# Designing a nanobody against a bacterial DUF3291 domain-containing protein

Target sequence: MSYISITGLKPKGIIGFFRFWRFAIPSFEQAKKAKGIQFCEVKRIQGHQCTLTVWESRDAMLDFMRSGVHLKAMKSFRRIATGRTFGYESESIPTWAEAFKLLQEKGKYY

Starting nanobody binder, numbered sequentially: QVQLVESGGGLVQAGGSLRLSCAASGISISFASMAWYRQDPGKQRALVARIFDDGTIIYDDSVKGRFTISRDNAKNTVHLQMNSLKPEDTAVYYCNAINSKSRERYWGQGTQVTVSS

Co-folded model of the target and the binder:
């Protein structure tokens, strides 16, 4: 059973926007090399910088989330963006419309 | 209709080589993540290698340095070059595709690889 992770970050102003991309690019490149990754895509939707990742398991996703680069990036994001995340088990990969709806309806702020 | 057809499996002695091929039809692999999985009897399929549409490659640790995944977009085919084969590489190997546009997942029927001592 695959694990779907949806994250959306809304940068806080112009300075937050530029600082966001400084951390987002390395984190996305790390995710594409992470053990257990099946699918990784980003899209900007209604001012949110959204990431959709699909993993072999929830444990694979958690191992990535605990990695040094990703962990440091998450600590920095709270100062420069508001964020929501939602994860669930599914063999079906959502479209961006479905993923954004799930994020809006069920996403947890952090 | 999307089809993935594996070929190139068979019996080989330890230390030998095999080249698996996966011919895709009904999708363009240029917009897909392509992978090889293996399945042992009674176990879940396990990733062997994946190549993303942008060319990023990942391997399971047990095959690094011995196996090479590659794609030929013009022929719509993905390959797995399997070198320095060991008896523990014996399994059914499956081609997998995830189409980035449709987000559909596809599996081939599998090809048997048997490595004798």
């Amino acid at each position: 059973m695959s694990y779907i992770s949806i994250t959306g970050l809304k940068p806080k102003g112009i300075i937050g926007f530029f600082r966001f991309w400084r951390f987002a690019i390395p984190s996305f490149e790390q995710a594409k090399k992470a053990k257990g990754i099946q699918f990784c895509e980003v899209k900007r939707i209604q001012g949110h910088q959204c990431t959709l990742t699909v993993w072999e398991s929830r444990d694979a996703m958690l191992d990535f989330m605990r990695s040094g680069v990703h962990l440091k990036a998450m600590k920095s994001f709270r100062r420069i963006a508001t964020g929501r995340t939602f994860g669930y088990e599914s063999e079906s990969i959502p479209t961006w419309a479905e993923a954004f709806k799930l994020l809006q309806e069920k996403g947890k702020y952090y | 209709q999307v089809q993935l057809v594996e070929s190139g499996g068979g019996l080989v002695q330890a230390g030998g080589s095999l080249r698996l091929s996966c011919a895709a039809s009904g999708i363009s692999i240029s917009f897909a993540s392509m992978a090889w999985y293996r399945q042992d009897p009674g176990k879940q399929r396990a990733l062997v290698a994946r190549i993303f549409d942008d060319g990023t490659i990942i391997y399971d640790d047990s095959v690094k340095g011995r196996f090479t995944i590659s794609r030929d977009n013009a022929k719509n085919t993905v390959h797995l070059q399997m070198n320095s084969l060991k008896p523990e590489d014996t399994a059914v190997y499956y081609c997998n595709a995830i189409n980035s546009k449709s987000r559909e997942r596809y599996w081939g029927q599998g090809t048997q690889v048997t490595v004798s001592s």

All structures and binding effects here are model predictions, presumably reasonable guesses but not measurements.

## 1. p.Ser100Phe

Binder Ser100, in CDR3, only grazes target Phe39 and Glu41. Predicted binding goes up with p.Ser100Phe. The new ring rests on Phe39, plausibly burying more nonpolar surface. Elsewhere, some packing is lost, while binder Arg50 and Asp61 gain salt bridges to target Glu56 and Lys35. This becomes the parent sequence, the best so far and the base for further changes.

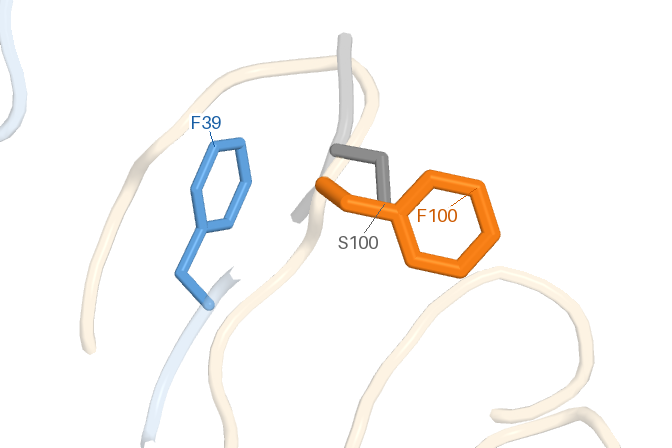
Close-up of p.Ser100Phe beside target Phe39, with the old side chain gray, the new one orange and target residues blue. Each close-up shows one of several predicted models, with close polar atoms joined by dashes; the discussion ignores those that don't recur across predictions.

## 2. p.Arg105Phe

Binder Arg105, in CDR3, hydrogen-bonds to target Ser2, Gln38 and the Glu91 backbone, and forms a salt bridge with Glu91. The change appears strongly detrimental to predicted binding. Phe105 lies against target Ser2, Glu91, Ser92 and Ile93, but in this background packing seemingly cannot repay the lost polar bonds. The parent stays.

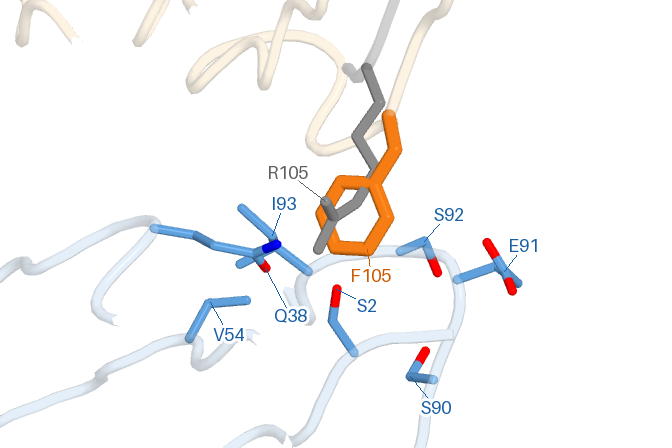
Position 105 with p.Arg105Phe, near target Ser2, Gln38, Glu91 and Ile93.

## 3. p.Arg50Asp

Binder Arg50, in CDR2, leans on target Gln38 and pairs with Glu56. The computed consequence for complex formation is a large loss. No reliable binding mode emerges. Aspartate is shorter and reverses the charge, so it probably loses reach and repels Glu56.

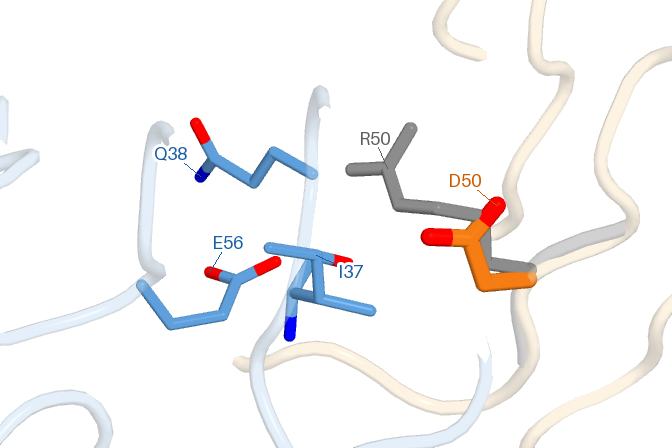
The p.Arg50Asp variant overlaid on the parent's pose, with target Ile37, Gln38 and Glu56.

## 4. p.Ile98Tyr + p.Phe100Leu

In the binder's CDR3, Ile98 touches target Gln38 and Phe100 touches Phe39. In terms of predicted binding, the pair is a long step backward from the parent sequence. The model cannot place the binder with confidence. Tyrosine may crowd the site, but neither change is tested alone.

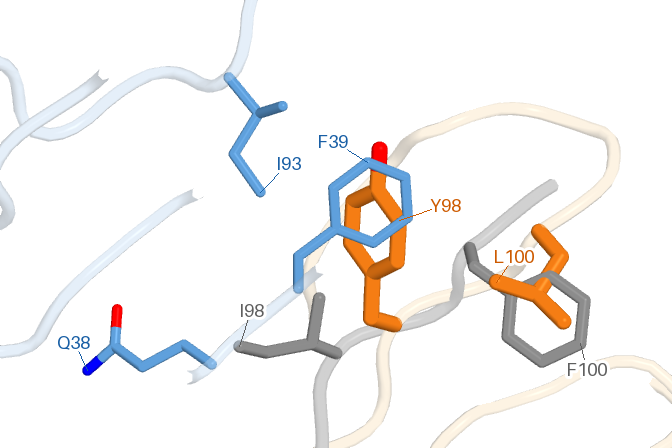
Close-up of p.Ile98Tyr + p.Phe100Leu with target Gln38, Phe39 and Ile93.

## 5. p.Asp54Glu + p.Arg103Lys

Binder Asp54, in CDR2, forms a salt bridge with target Lys32. Binder Arg103, in CDR3, pairs with target Glu41, touches Ile93 and Thr95, and hydrogen-bonds to the Pro94 backbone. The changes render the binder less potent in the model. Both salt bridges survive and Lys103 reaches Phe39, but the Pro94 and Thr95 contacts disappear. Arginine's branched tip may serve several partners better than lysine's single amine, though Glu54 could share the blame.

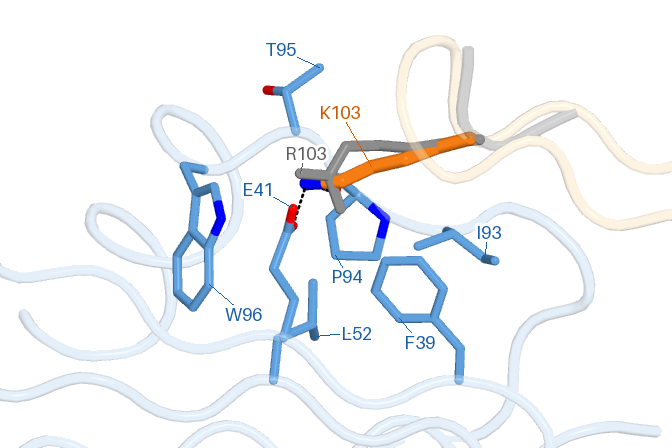
The p.Arg103Lys change among target Phe39, Glu41, Ile93, Pro94 and Thr95.

## 6. p.Ile98Arg

Binder Ile98 sits against target Gln38. Compared with the parent sequence, p.Ile98Arg is predicted to be far worse. The docking becomes uncertain. A long, charged side chain probably fits poorly where a compact hydrophobic one meets the target's strand.

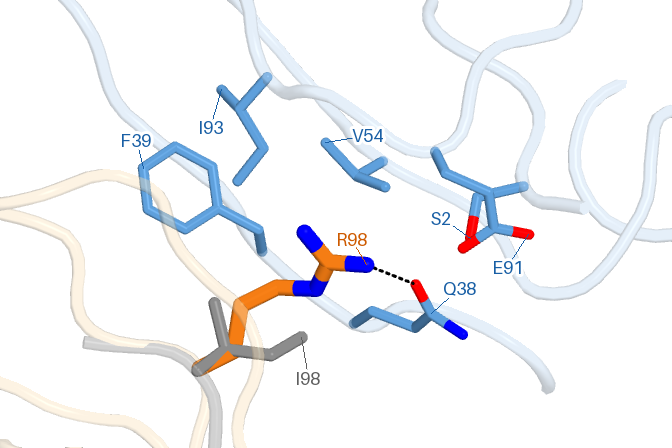
Close-up of p.Ile98Arg with target Gln38, Phe39, Val54 and Ile93.

## 7. p.Ser33His + p.Thr56Tyr + p.Arg105Ser

Binder Ser33 (CDR1) brushes target Gln38, and binder Thr56 (CDR2) brushes target Lys32 and Lys33. Arg105 bonds to the target's Ser2, Gln38 and Glu91. Predicted binding falls sharply with these changes. No dependable complex results. Serine is likely too short to replace arginine's bonds, and the two new rings may add crowding.

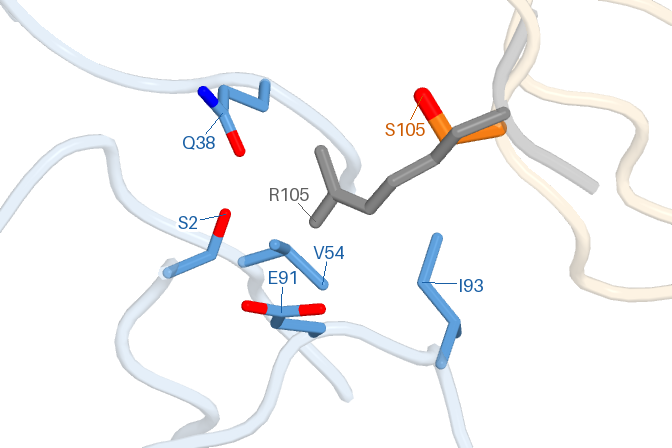
The p.Arg105Ser change near target Ser2, Gln38 and Glu91.

## 8. p.Phe52Lys + p.Ile98Val + p.Arg105Leu

Binder Phe52, in CDR2, covers target Ile37 and Gln38. Binder Ile98 also meets Gln38, and Arg105 holds its polar network around target Glu91. The combination appears very harmful to modelled binding. The binder finds no convincing position. Lost packing, lost hydrogen bonds or a new positive charge near target Lys32 could each contribute.

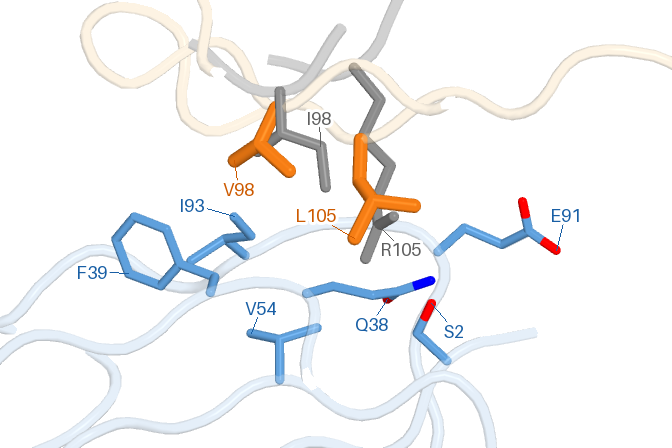
Close-up of p.Arg105Leu + p.Ile98Val with target Gln38, Phe39, Glu91 and Ile93.

## 9. p.Phe100Ala + p.Glu104Gln + p.Arg105Phe

In the binder's CDR3, Phe100 rests on target Phe39, Glu104 has no steady partner, and Arg105 bonds to target Ser2, Gln38 and Glu91. The predicted effect on complex formation is a gain, and this becomes the parent sequence.

Ala100 still touches Phe39, Gln104 skims target Ser92, and Phe105 lies across target Ser2, Val54, Glu91, Ser92 and Ile93. Binder Ser33, Tyr37 and Arg50 gain hydrogen bonds to target Gln38, while the salt bridges gained in design 1 vanish. Phe105 fared badly in design 2, so its companions matter. A smaller residue 100 may let the loop settle differently, or removing Glu104's charge may help near target Glu91.

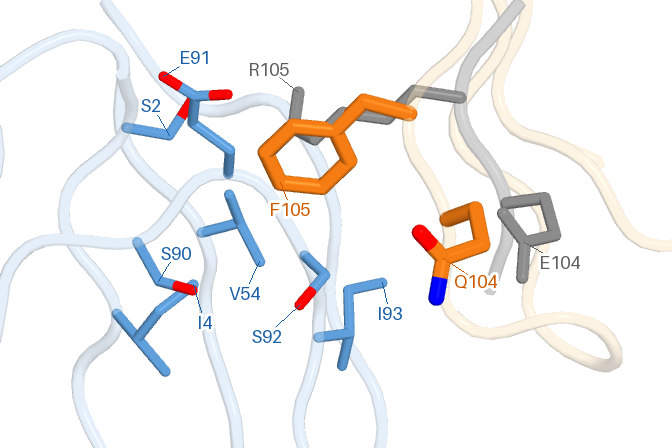
The changes p.Arg105Phe + p.Glu104Gln beside target Ser2, Val54, Glu91, Ser92 and Ile93.

## 10. p.Phe52Lys + p.Ile98Val + p.Phe105Leu

Binder Phe52 covers target Ile37 and Gln38, Ile98 now touches target Gln38, Phe39 and Ile93, and Phe105 spans the patch around target Ile93. For predicted binding, this is a major step backward. As with the same residues in design 8, no trustworthy pose appears. Valine and leucine may underfill their sites, though Lys52 could equally be responsible.

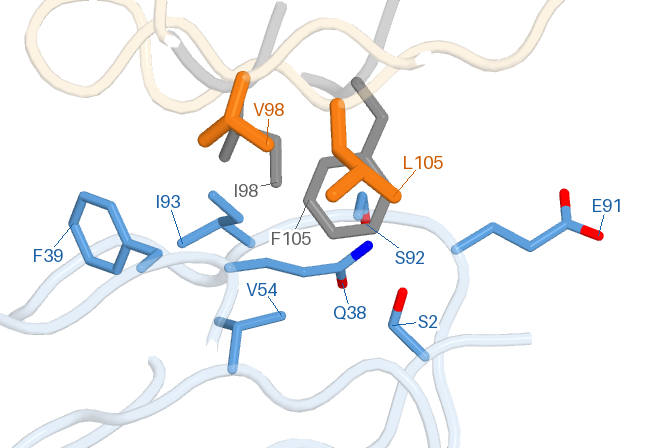
Close-up of p.Phe105Leu + p.Ile98Val with target Gln38, Phe39, Val54 and Ile93.

## 11. p.Phe52Leu + p.Asn99Ser

Binder Phe52 lies on target Ile37 and Gln38, while binder Asn99, in CDR3, barely reaches target Ile93. The pair makes the binder more potent in the prediction and is carried forward. Leu52 packs against target Lys32 instead, Ser99 remains marginal, and binder Phe105 loses target Val54. Leucine may suit lysine's hydrocarbon stem, but the contacts do not clearly explain the gain or say which change earns it.

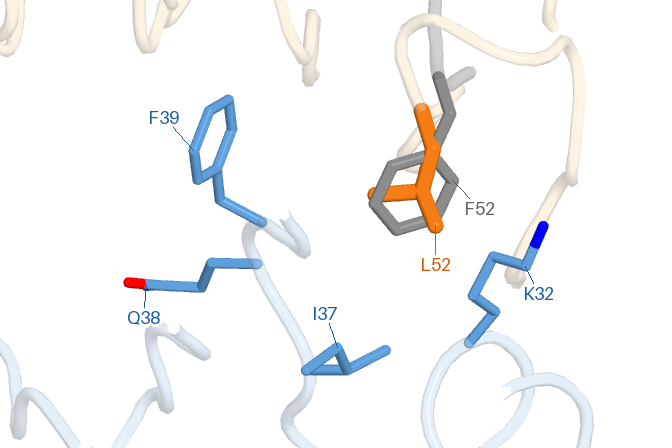
The p.Phe52Leu change with target Lys32, Ile37, Gln38 and Phe39.

## 12. p.Arg50Thr + p.Phe105His

Binder Arg50 now lies along target Gln38 and hydrogen-bonds to its backbone. Binder Phe105 covers target Ser2 and Glu91 through Ile93. Against the parent sequence, the computed result is much worse. The binding mode is unresolved. Threonine, like aspartate earlier, probably lacks arginine's reach, and histidine offers a smaller, more polar ring.

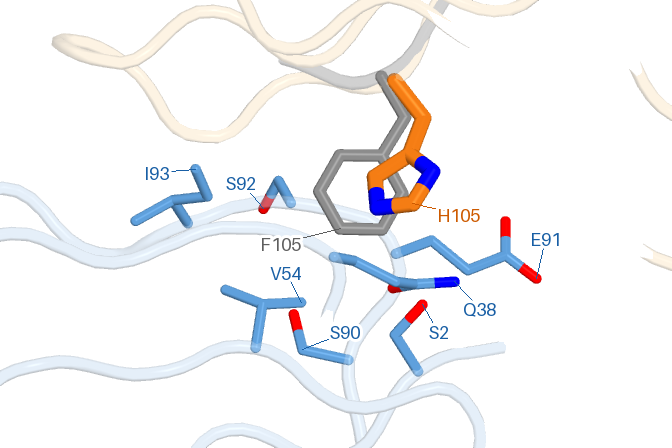
The p.Phe105His change overlaid on the parent's pose, near target Ser2, Glu91, Ser92 and Ile93.

## 13. p.Leu52Val + p.Ser99Tyr + p.Phe105Asp

Binder Leu52 touches target Lys32, Ser99 grazes target Ile93, and Phe105 covers target Ser2 and Glu91 through Ile93. Expected binding drops steeply. The model settles on no clear arrangement. Asp105 is a plausible culprit, removing the ring and placing negative charge near Glu91, but it is not isolated.

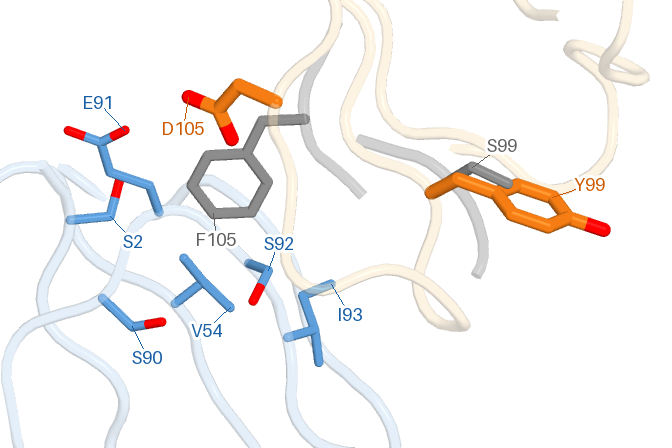
The changes p.Phe105Asp + p.Ser99Tyr overlaid on the parent's pose, with target Ser2, Glu91 and Ile93.

## 14. p.Arg103Met + p.Phe105Gln

Binder Arg103 pairs with target Glu41 and hydrogen-bonds to the backbones of Ile93 and Pro94. Binder Phe105 packs on the same target loop. The pair appears highly detrimental to computed binding. No credible docking remains. Methionine cannot form the salt bridge and glutamine lacks a broad nonpolar face, so two anchors probably weaken together.

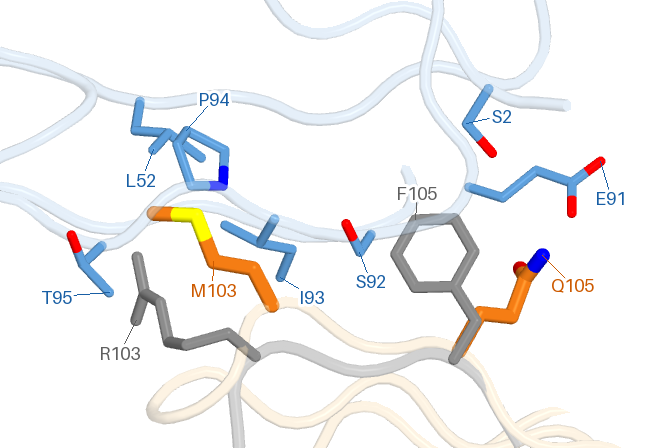
The changes p.Arg103Met + p.Phe105Gln overlaid on the parent's pose, with target Glu91, Ile93, Pro94 and Thr95.

## 15. p.Leu52Ile + p.Gln104Pro + p.Phe105Tyr

Binder Leu52 meets target Lys32, Gln104 skims target Ser92, and Phe105 lies over target Ser2 and Glu91 through Ile93. The modelled consequence for the complex is a heavy loss. The binder's placement is unreliable. Proline may distort the backbone beside Arg103, though tyrosine's hydroxyl or isoleucine's branching could also interfere.

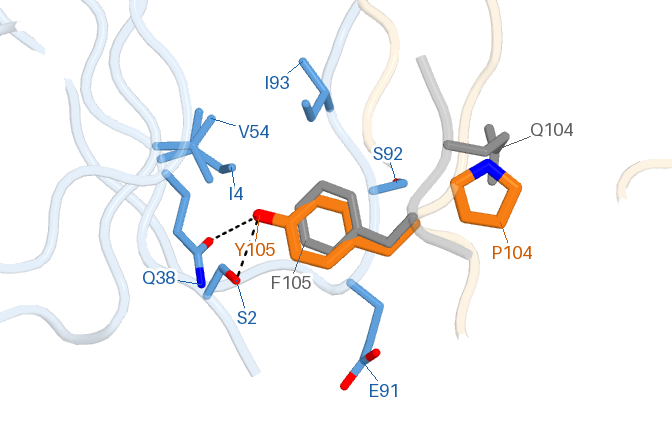
Close-up of p.Phe105Tyr + p.Gln104Pro with target Ser2, Glu91, Ser92 and Ile93.

## 16. p.Ala32Pro

Binder Ala32, in CDR1, has no lasting target contact. In terms of predicted binding, p.Ala32Pro is a large step back from the parent sequence. Pro32 reaches target Phe39, and the binder regains the Arg50 salt bridge to Glu56 and Phe105's contact with Val54. However, Arg50 loses its bond to the target's Gln38 backbone, Leu52 leaves Lys32, and Ile98 leaves Ile93. Proline's rigidity may shift the binder on the target.

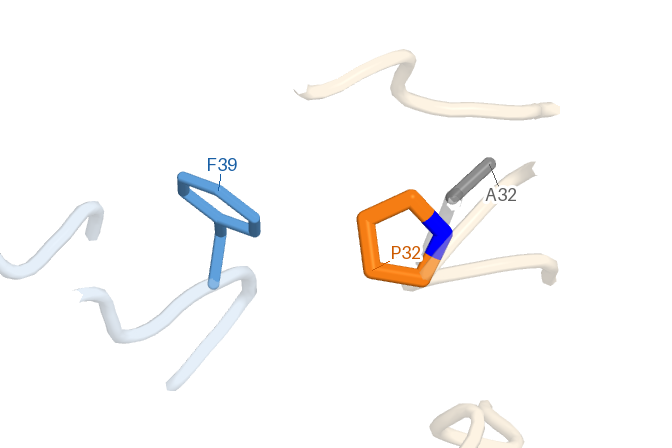
The p.Ala32Pro change next to target Phe39.

## The resulting nanobody

Design 11 is the best overall, with a confidently modelled interface and predicted binding far better than at the start. It carries p.Phe52Leu + p.Asn99Ser + p.Ser100Ala + p.Glu104Gln + p.Arg105Phe.

Final sequence: QVQLVESGGGLVQAGGSLRLSCAASGISISFASMAWYRQDPGKQRALVARILDDGTIIYDDSVKGRFTISRDNAKNTVHLQMNSLKPEDTAVYYCNAISAKSRQFYWGQGTQVTVSS

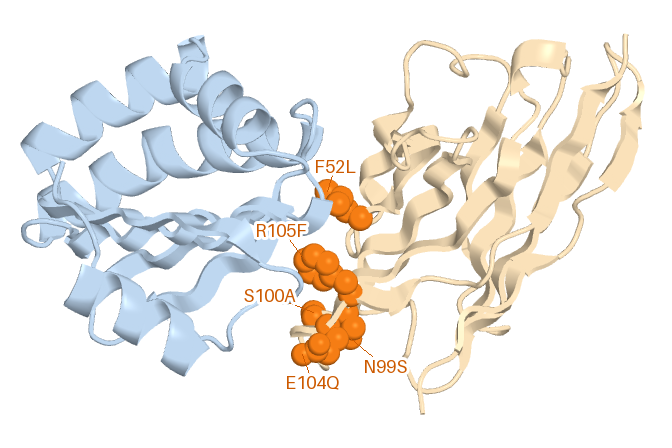
The final complex, target pale blue and binder pale orange, with side chains that differ from the start as orange spheres.

## What this target wants from a binder

The predictions favor polar partners around target Gln38: binder Ser33 and Arg50 for its backbone, and framework Tyr37, which also bonds to target Glu56. Compact hydrophobic side chains, binder Ile98 and Ala100, suit neighboring target Phe39. Target Lys32 takes a salt bridge from binder Asp54 and packing from Leu52.

Along the target's Glu91 to Pro94 loop, the predictions favor binder Arg103, which also pairs with target Glu41, and Phe105, whose ring is favored only once Ala100 and Gln104 accompany it.

They argue against an acid at binder position 50, arginine at 98 and proline at 32. Every replacement of Arg103 or Phe105 also fares worse, though always alongside other changes.